# Antibody Fv mutants against UPF0102 protein ENT14_01950

Target, from unclassified Spirochaetota: MNNHQYGNQGEALAKDFIEKQGFTVIEQNFRYGRYGEIDIIGIKDSLLVFFEVKTRHTSSYGNPSYAITYKKKNALRAVATYFLLQNPQYNSKNYTLRFDCITILGQTIEWIQDIVR

Starting Fv, numbered sequentially along each chain: VH: QVQLQESGPGLVKPSETLSLTCAVSGYSISDALDWGWIRQPPGKGLEWIGSIDDEGSTYYNPSLKSRVTISVDTSKNQFSLKLSSVTAADTAVYYCAGIIFEGFPYSNWGQGTLVTVSS VL: QSVLTQPPSVSAAPGQKVTISCSGSSSNIGAFLVSWYQQLPGTAPKRLIYDNSKRPSGIPDRFSGSKSGTSATLGITGLQTGDEADYYCGTLDSSDVLVFGGGTKLEIK

Co-folded model of the target and the binder:
Amino acid sequence: MNNHQYGNQGEALAKDFIEKQGFTVIEQNFRYGRYGEIDIIGIKDSLLVFFEVKTRHTSSYGNPSYAITYKKKNALRAVATYFLLQNPQYNSKNYTLRFDCITILGQTIEWIQDIVR
Amino acid sequence: QVQLQESGPGLVKPSETLSLTCAVSGYSISDALDWGWIRQPPGKGLEWIGSIDDEGSTYYNPSLKSRVTISVDTSKNQFSLKLSSVTAADTAVYYCAGIIFEGFPYSNWGQGTLVTVSS
Amino acid sequence: QSVLTQPPSVSAAPGQKVTISCSGSSSNIGAFLVSWYQQLPGTAPKRLIYDNSKRPSGIPDRFSGSKSGTSATLGITGLQTGDEADYYCGTLDSSDVLVFGGGTKLEIK
């Protein structure tokens, strides 16, 4: 199974998991040109979460591969800023914003909250 | 301090290839989202030439067509520009730039180097 | 020919304020985030504004940016002789090409 196939399966699994946690998915694969992408954007009550989905092929891949680089944090913040400018209904004191990561190894899902800040 | 410095010949003959290198110091080239080249003909405005992203994908200004090649050498912490089949219209100050700090586009620029295309 | 249109020049006295306009279309300024660059004589461009209105660290708050529809505006208050420079707007277009305005020369008189 190649990375593309794992990626497609991973996003579907992540979406299902997120919805089961009570989120409404309002956007997927939201991009700002070539500069970045947020995989899933979900809302639950007054919580707006930008999800990064990571799919792994083997269990031998360690925790450092989860690390969010400064480069990736910059991209996530910028795409989220662009999203909020395009959707001003979410850019208010009525919403708490958060960036989370969903990691997938096979069928095993880990949810890592608040990965930026 | 992050510094970008262009280098290469200041004089290139018509029909030849313009070749420039940008040396990056104080920052790992693999940590930026995008590295680009911008040029400015004497007395004129800025023109984006193209860029290379952190995954090795290249993006080029359609106005320069297929004359542009941008590449990265991570072992030397450098990226480069080749512009083929140059004419006098390619005379310009050439800047390298990077997306290092928050926001888009380029947060950091080199000092620029003048390249003159002349016989 | 610039895709983004700026006035060729503006002028004002020290202590005054100016605005510099940048006109585009729905496929660039209307859709994407605008940045502004200052180019002092003989130097490289320096980013003044990103994400329509945000200032990088070290840029004083007398520089401001805004966007409405397909137009963007750079505002500079409390003008100083050191502000004499060329100013460029920039943005992405729908084809992922970075486009710049033609530049505006600010003269302090």

All structures and binding effects were computed, and none was measured.

## VH D34E + VL L98P

VH D34 (CDR-H1) formed a salt bridge with target R34, while VL L98 (CDR-L3) made no stable contact. Predicted binding after these swaps was on par with that of the template, the best design so far. The longer glutamate kept the bridge and reached target Y35, which VL P98 also brushed, but VH G103 lost its backbone hydrogen bond to target N74. Gains and losses may have cancelled, and the template stayed.

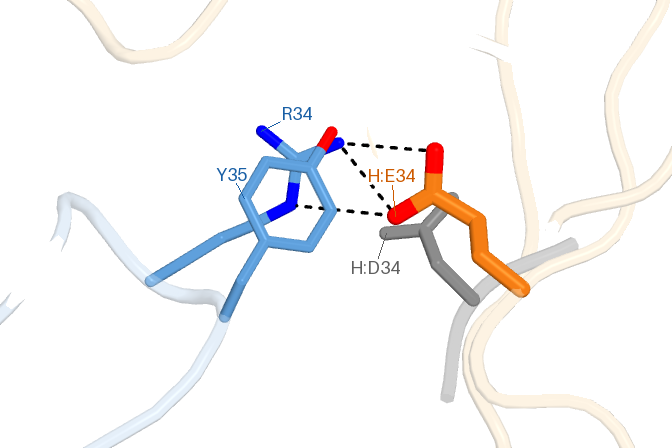
VH D34E beside target R34 and Y35, with the old side chain gray, the new one orange and target residues blue. In every panel, a dashed line is a polar contact in that particular model; the description keeps to bonds found in a majority of the models.

## VH E102S + VL A31V + VL D96Y

VH E102 (CDR-H3) grazed target Y70, N74 and R77. VL A31 (CDR-L1) and D96 (CDR-L3) made backbone hydrogen bonds to target Y82 and R34, respectively. The change seemed to hurt predicted binding and was dropped. No reliable pose emerged, so the cause was uncertain, though removing acids near target arginines may have contributed.

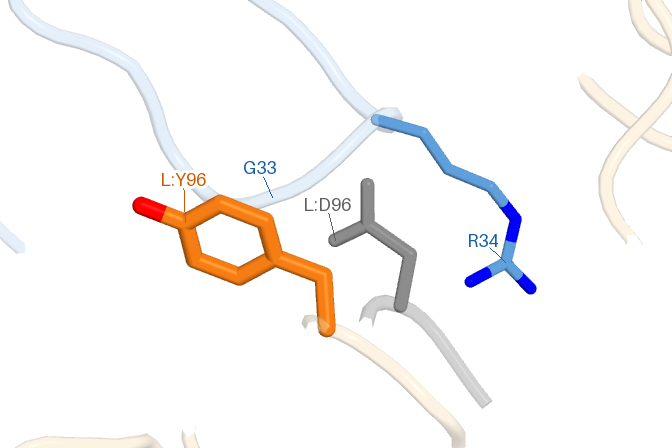
VL D96Y beside target G33 and R34.

## VH F101V + VL D51R

VH F101 (CDR-H3) hydrogen-bonded to target N74 through its backbone, and VL D51 (CDR-L2) lightly touched target T81. The predicted effect was neutral, and the template stayed. VH V101 only skimmed target Y70 and N74, whereas the long VL R51 settled against T81, perhaps offsetting the lost bond.

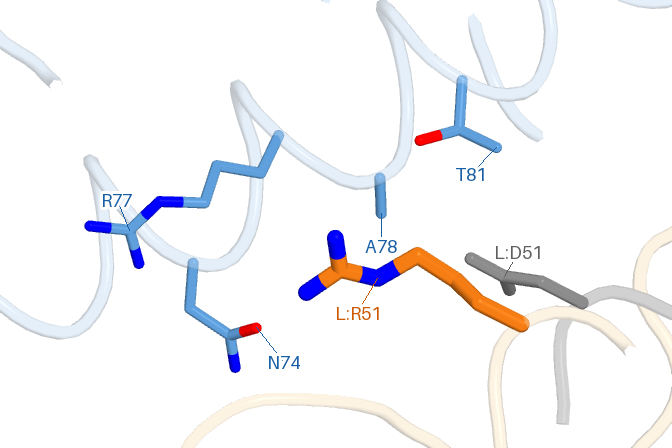
VL D51R beside target N74, R77, A78 and T81.

## VH D34S + VH Y59R

Both residues engaged target R34, VH D34 by charge and VH Y59 (CDR-H2) by packing. Predicted binding was far worse than the template's, and the mutant was discarded. It could not be placed with confidence. Removing the arginine's acidic partner while adding a positive charge nearby probably made its surroundings unfavorable.

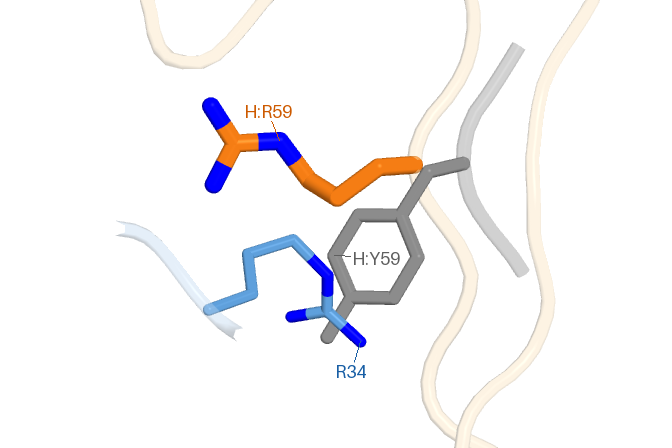
VH Y59R beside target R34.

## VH D54R + VL F32N + VL L92P

VH D54 (CDR-H2) formed a salt bridge with target K71. VL F32 (CDR-L1) and L92 (CDR-L3) lay against target Y32 and Y35, respectively. The change seemed to hurt badly in the prediction and was dropped. No dependable pose was found. Charge repulsion from the lysine, lost nonpolar surface and a loop distorted by proline were all plausible causes.

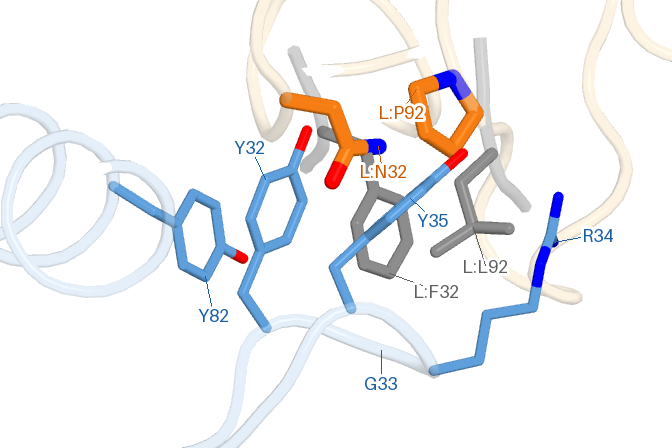
VL L92P and F32N beside target Y32, G33, R34, Y35 and Y82.

## VH D31S + VH Y106S

VH D31 (CDR-H1) grazed target K71, and VH Y106 (CDR-H3) had no lasting target contact. The predicted effect was strongly detrimental, so the template stayed. The pose was uncertain, and such sparse contacts did not explain the loss. The tyrosine may have supported its own loop.

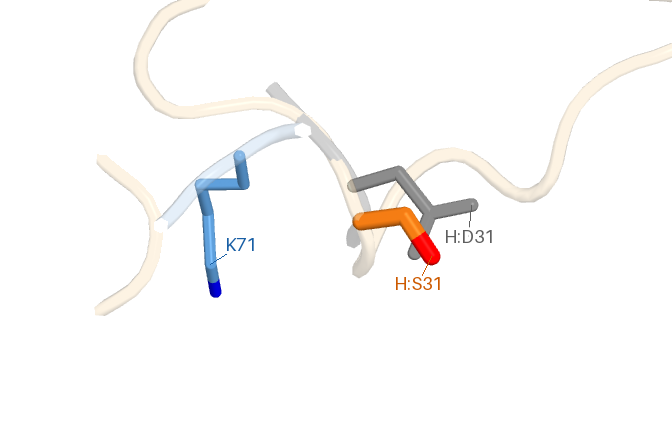
VH D31S beside target K71.

## VH S51Q + VL L92F

VH S51 (CDR-H2) hydrogen-bonded to target R34, and VL L92 rested against target Y35. Binding was predicted to be far worse than the template's, and neither swap was kept. No credible pose resulted. Both replacements were larger and may have crowded these adjacent target residues.

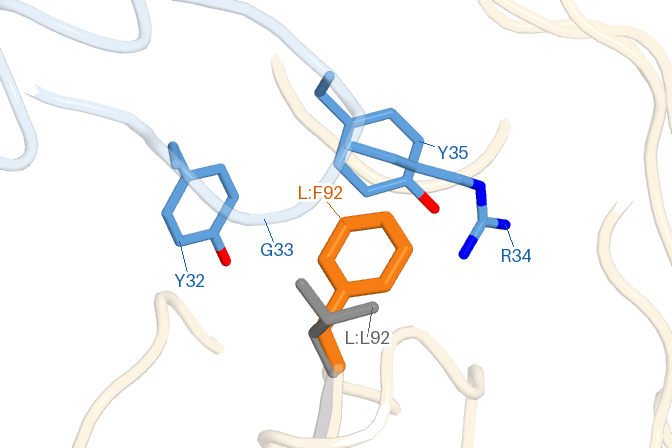
VL L92F, laid onto the template's pose, beside target Y32, G33, R34 and Y35.

## VH A32T + VH D54E + VH I100N

VH A32 (CDR-H1) brushed target K71, VH D54 paired with its charge, and VH I100 (CDR-H3) skimmed target Y70. The change seemed to hurt predicted binding and was dropped. VH E54 kept the salt bridge, T32 still brushed the lysine, and N100 gained a backbone hydrogen bond to target N74. Nearby, VH S30 lost its bond to target K71 as VH D31 gained one, and VH L33 replaced I99 against target Y35. These exchanges gave no clear explanation.

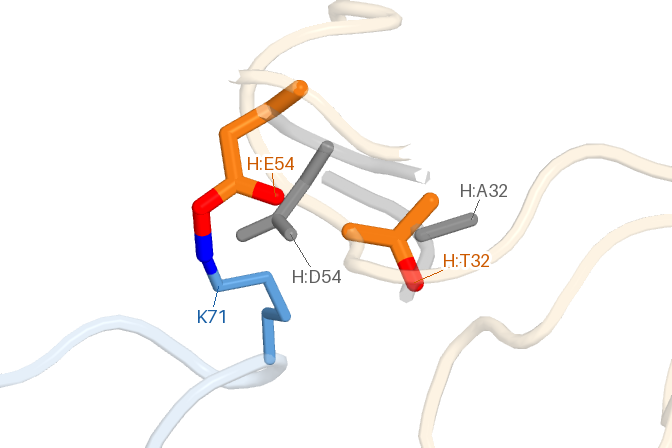
VH D54E and A32T beside target K71.

## VH D34E + VH P105S

VH D34 held the salt bridge to target R34, while VH P105 (CDR-H3) made no stable target contact. The predicted effect was favorable, and this mutant became the template. VH E34 kept the bridge and both packed against and hydrogen-bonded to target Y35. VH S105 stayed out of contact, but neighboring F104 reached target V79, while VH D54 lost its packing against target K71. Since D34E had earlier appeared in a neutral mutant, its reach alone might not explain the gain. Removing proline may have let CDR-H3 settle better.

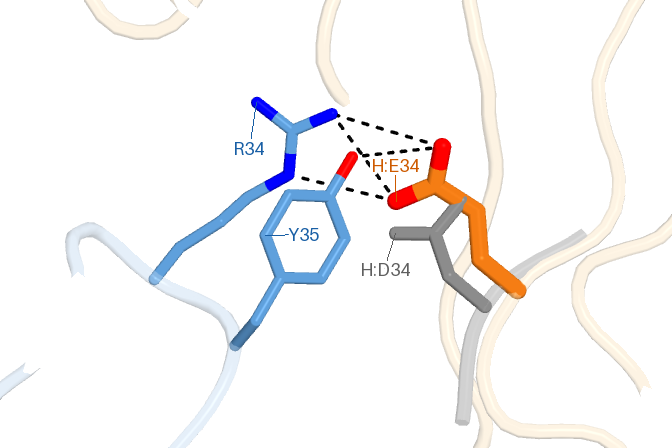
VH D34E beside target R34 and Y35.

## VH A32G + VL L98P

VH A32 lightly touched target K71, and VL L98 now grazed target R34 and Y35. Predicted binding was better than the template's, and both swaps were carried forward. The new residues made the same faint contacts. Elsewhere, VH D54 regained packing against target K71, and VL L92 and D96 closed on target Y32 and G33, although VH E34 lost its hydrogen bond to target Y35. The benefit was probably indirect, as glycine and proline both alter the shapes a loop can adopt.

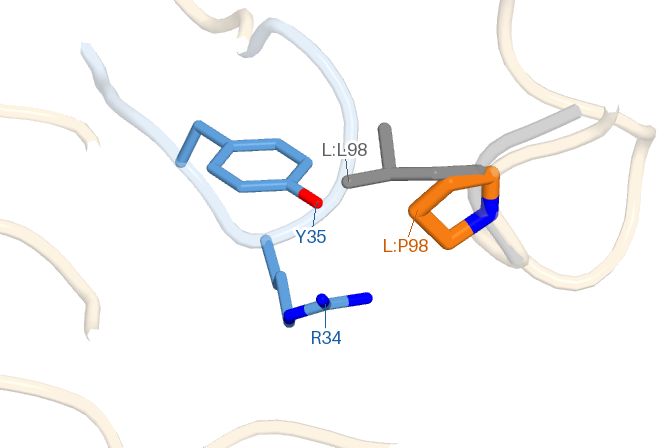
VL L98P beside target R34 and Y35.

## VH Y59A + VH G103F

VH Y59 lay against target R34, and VH G103 (CDR-H3) brushed target A78. The change seemed to hurt predicted binding severely and was dropped. The mutant had no trustworthy pose. Alanine removed the ring beside the arginine, while phenylalanine may have been too bulky so close to the target helix.

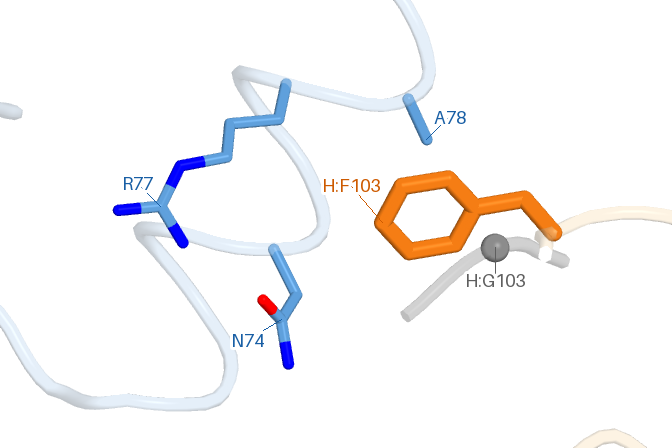
VH G103F beside target N74, R77 and A78.

## VH S30E + VH G32K + VH F104L

In CDR-H1, VH S30 made a backbone hydrogen bond to target K71, which VH G32 grazed. VH F104 (CDR-H3) spanned target Y32, Y35, A75, A78 and V79. The predicted effect was strongly detrimental, and the template stayed. VH E30 lost contact, K32 brought a like charge near target K71, and L104 no longer reached target A75 or V79. Leucine may have underfilled this nonpolar patch.

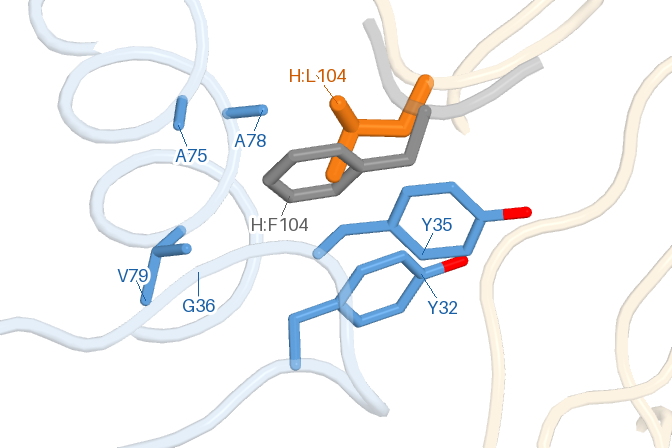
VH F104L beside target Y32, Y35, G36, A75, A78 and V79.

## VH G32F + VH L33R + VH F104L

VH G32 and L33 (CDR-H1) sat by target K71, the leucine more closely, while VH F104 filled the nonpolar patch. Predicted binding was far worse than the template's, and the swaps were discarded. Yet new hydrogen bonds formed, from the VH F32 backbone to target K71 and from VH R33 to the target Y35 backbone. These may have been outweighed by placing arginine against K71, or by VH L104 again missing target V79.

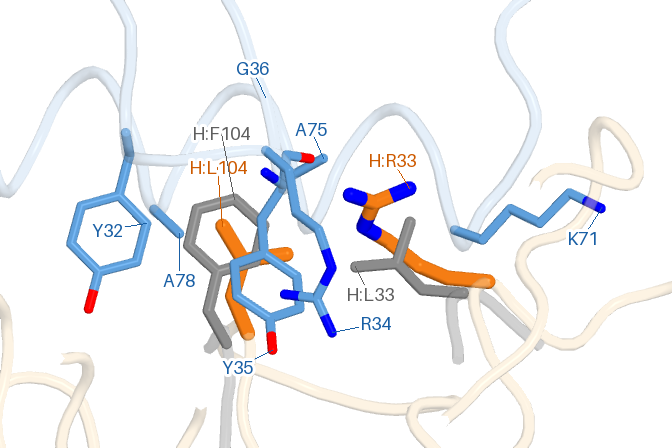
VH F104L and L33R beside target Y32, R34, Y35, G36, K71, A75 and A78.

## VH Y59W + VH I100Q + VH F101Y

VH Y59 rested against target R34, VH I100 skimmed target Y70 and N74, and VH F101 lay against Y70. The change seemed to help predicted binding, and the mutant became the template. VH W59 stayed against the arginine, Q100 lost contact, and Y101 shifted onto target K71, N74 and A75. VH G32 gained a backbone hydrogen bond to target K71, while VH L33 moved from that lysine to target Y35. A broader ring beside the arginine and better coverage of the helix were plausible reasons, though no swap was tested alone.

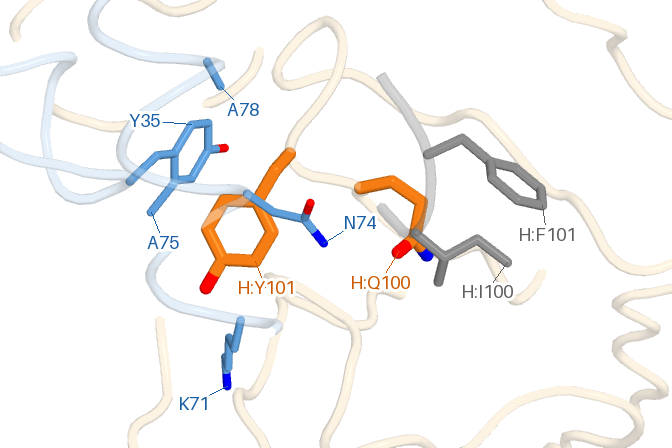
VH F101Y and I100Q, with the old binder laid onto the new pose, beside target Y35, K71, N74, A75 and A78.

## The resulting design

The best design carried VH A32G + D34E + Y59W + I100Q + F101Y + P105S and VL L98P. Its interface was modelled with confidence, and it was predicted to bind far better than the starting Fv.

Final sequence: VH: QVQLQESGPGLVKPSETLSLTCAVSGYSISDGLEWGWIRQPPGKGLEWIGSIDDEGSTWYNPSLKSRVTISVDTSKNQFSLKLSSVTAADTAVYYCAGIQYEGFSYSNWGQGTLVTVSS VL: QSVLTQPPSVSAAPGQKVTISCSGSSSNIGAFLVSWYQQLPGTAPKRLIYDNSKRPSGIPDRFSGSKSGTSATLGITGLQTGDEADYYCGTLDSSDVPVFGGGTKLEIK

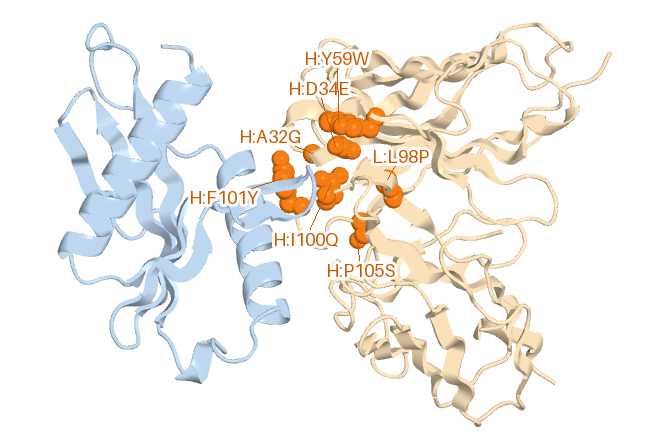
The whole final complex, with the target pale blue, the binder pale orange and side chains that differ from the start shown as orange spheres.

## What the target wants from a binder

Every mutant combined swaps, so the preferences at single positions remained inferences. Around the target's loop residue R34, the predictions favored an acid at VH 34, a small hydrogen-bonding residue at VH 51, an aromatic ring at VH 59 and aspartate at VL 96. On the target helix, they favored an acid at VH 54 facing K71, glycine at VH 32 and tyrosine at VH 101.

The target's strand residues Y32 and Y35, together with helical A78, V79 and Y82, called for nonpolar partners. VH F104 spanned strand and helix, supported by VH L33 and I99 and VL F32, L33 and L92.

The predictions argued against positive charges near target R34 or K71, added bulk at VH 32, 51 or 103, shrinking VH F104 and replacing VL L92. They also counseled care with residues making little contact, such as VH D31 and Y106, and against trusting extra hydrogen bonds as a sign of better fit.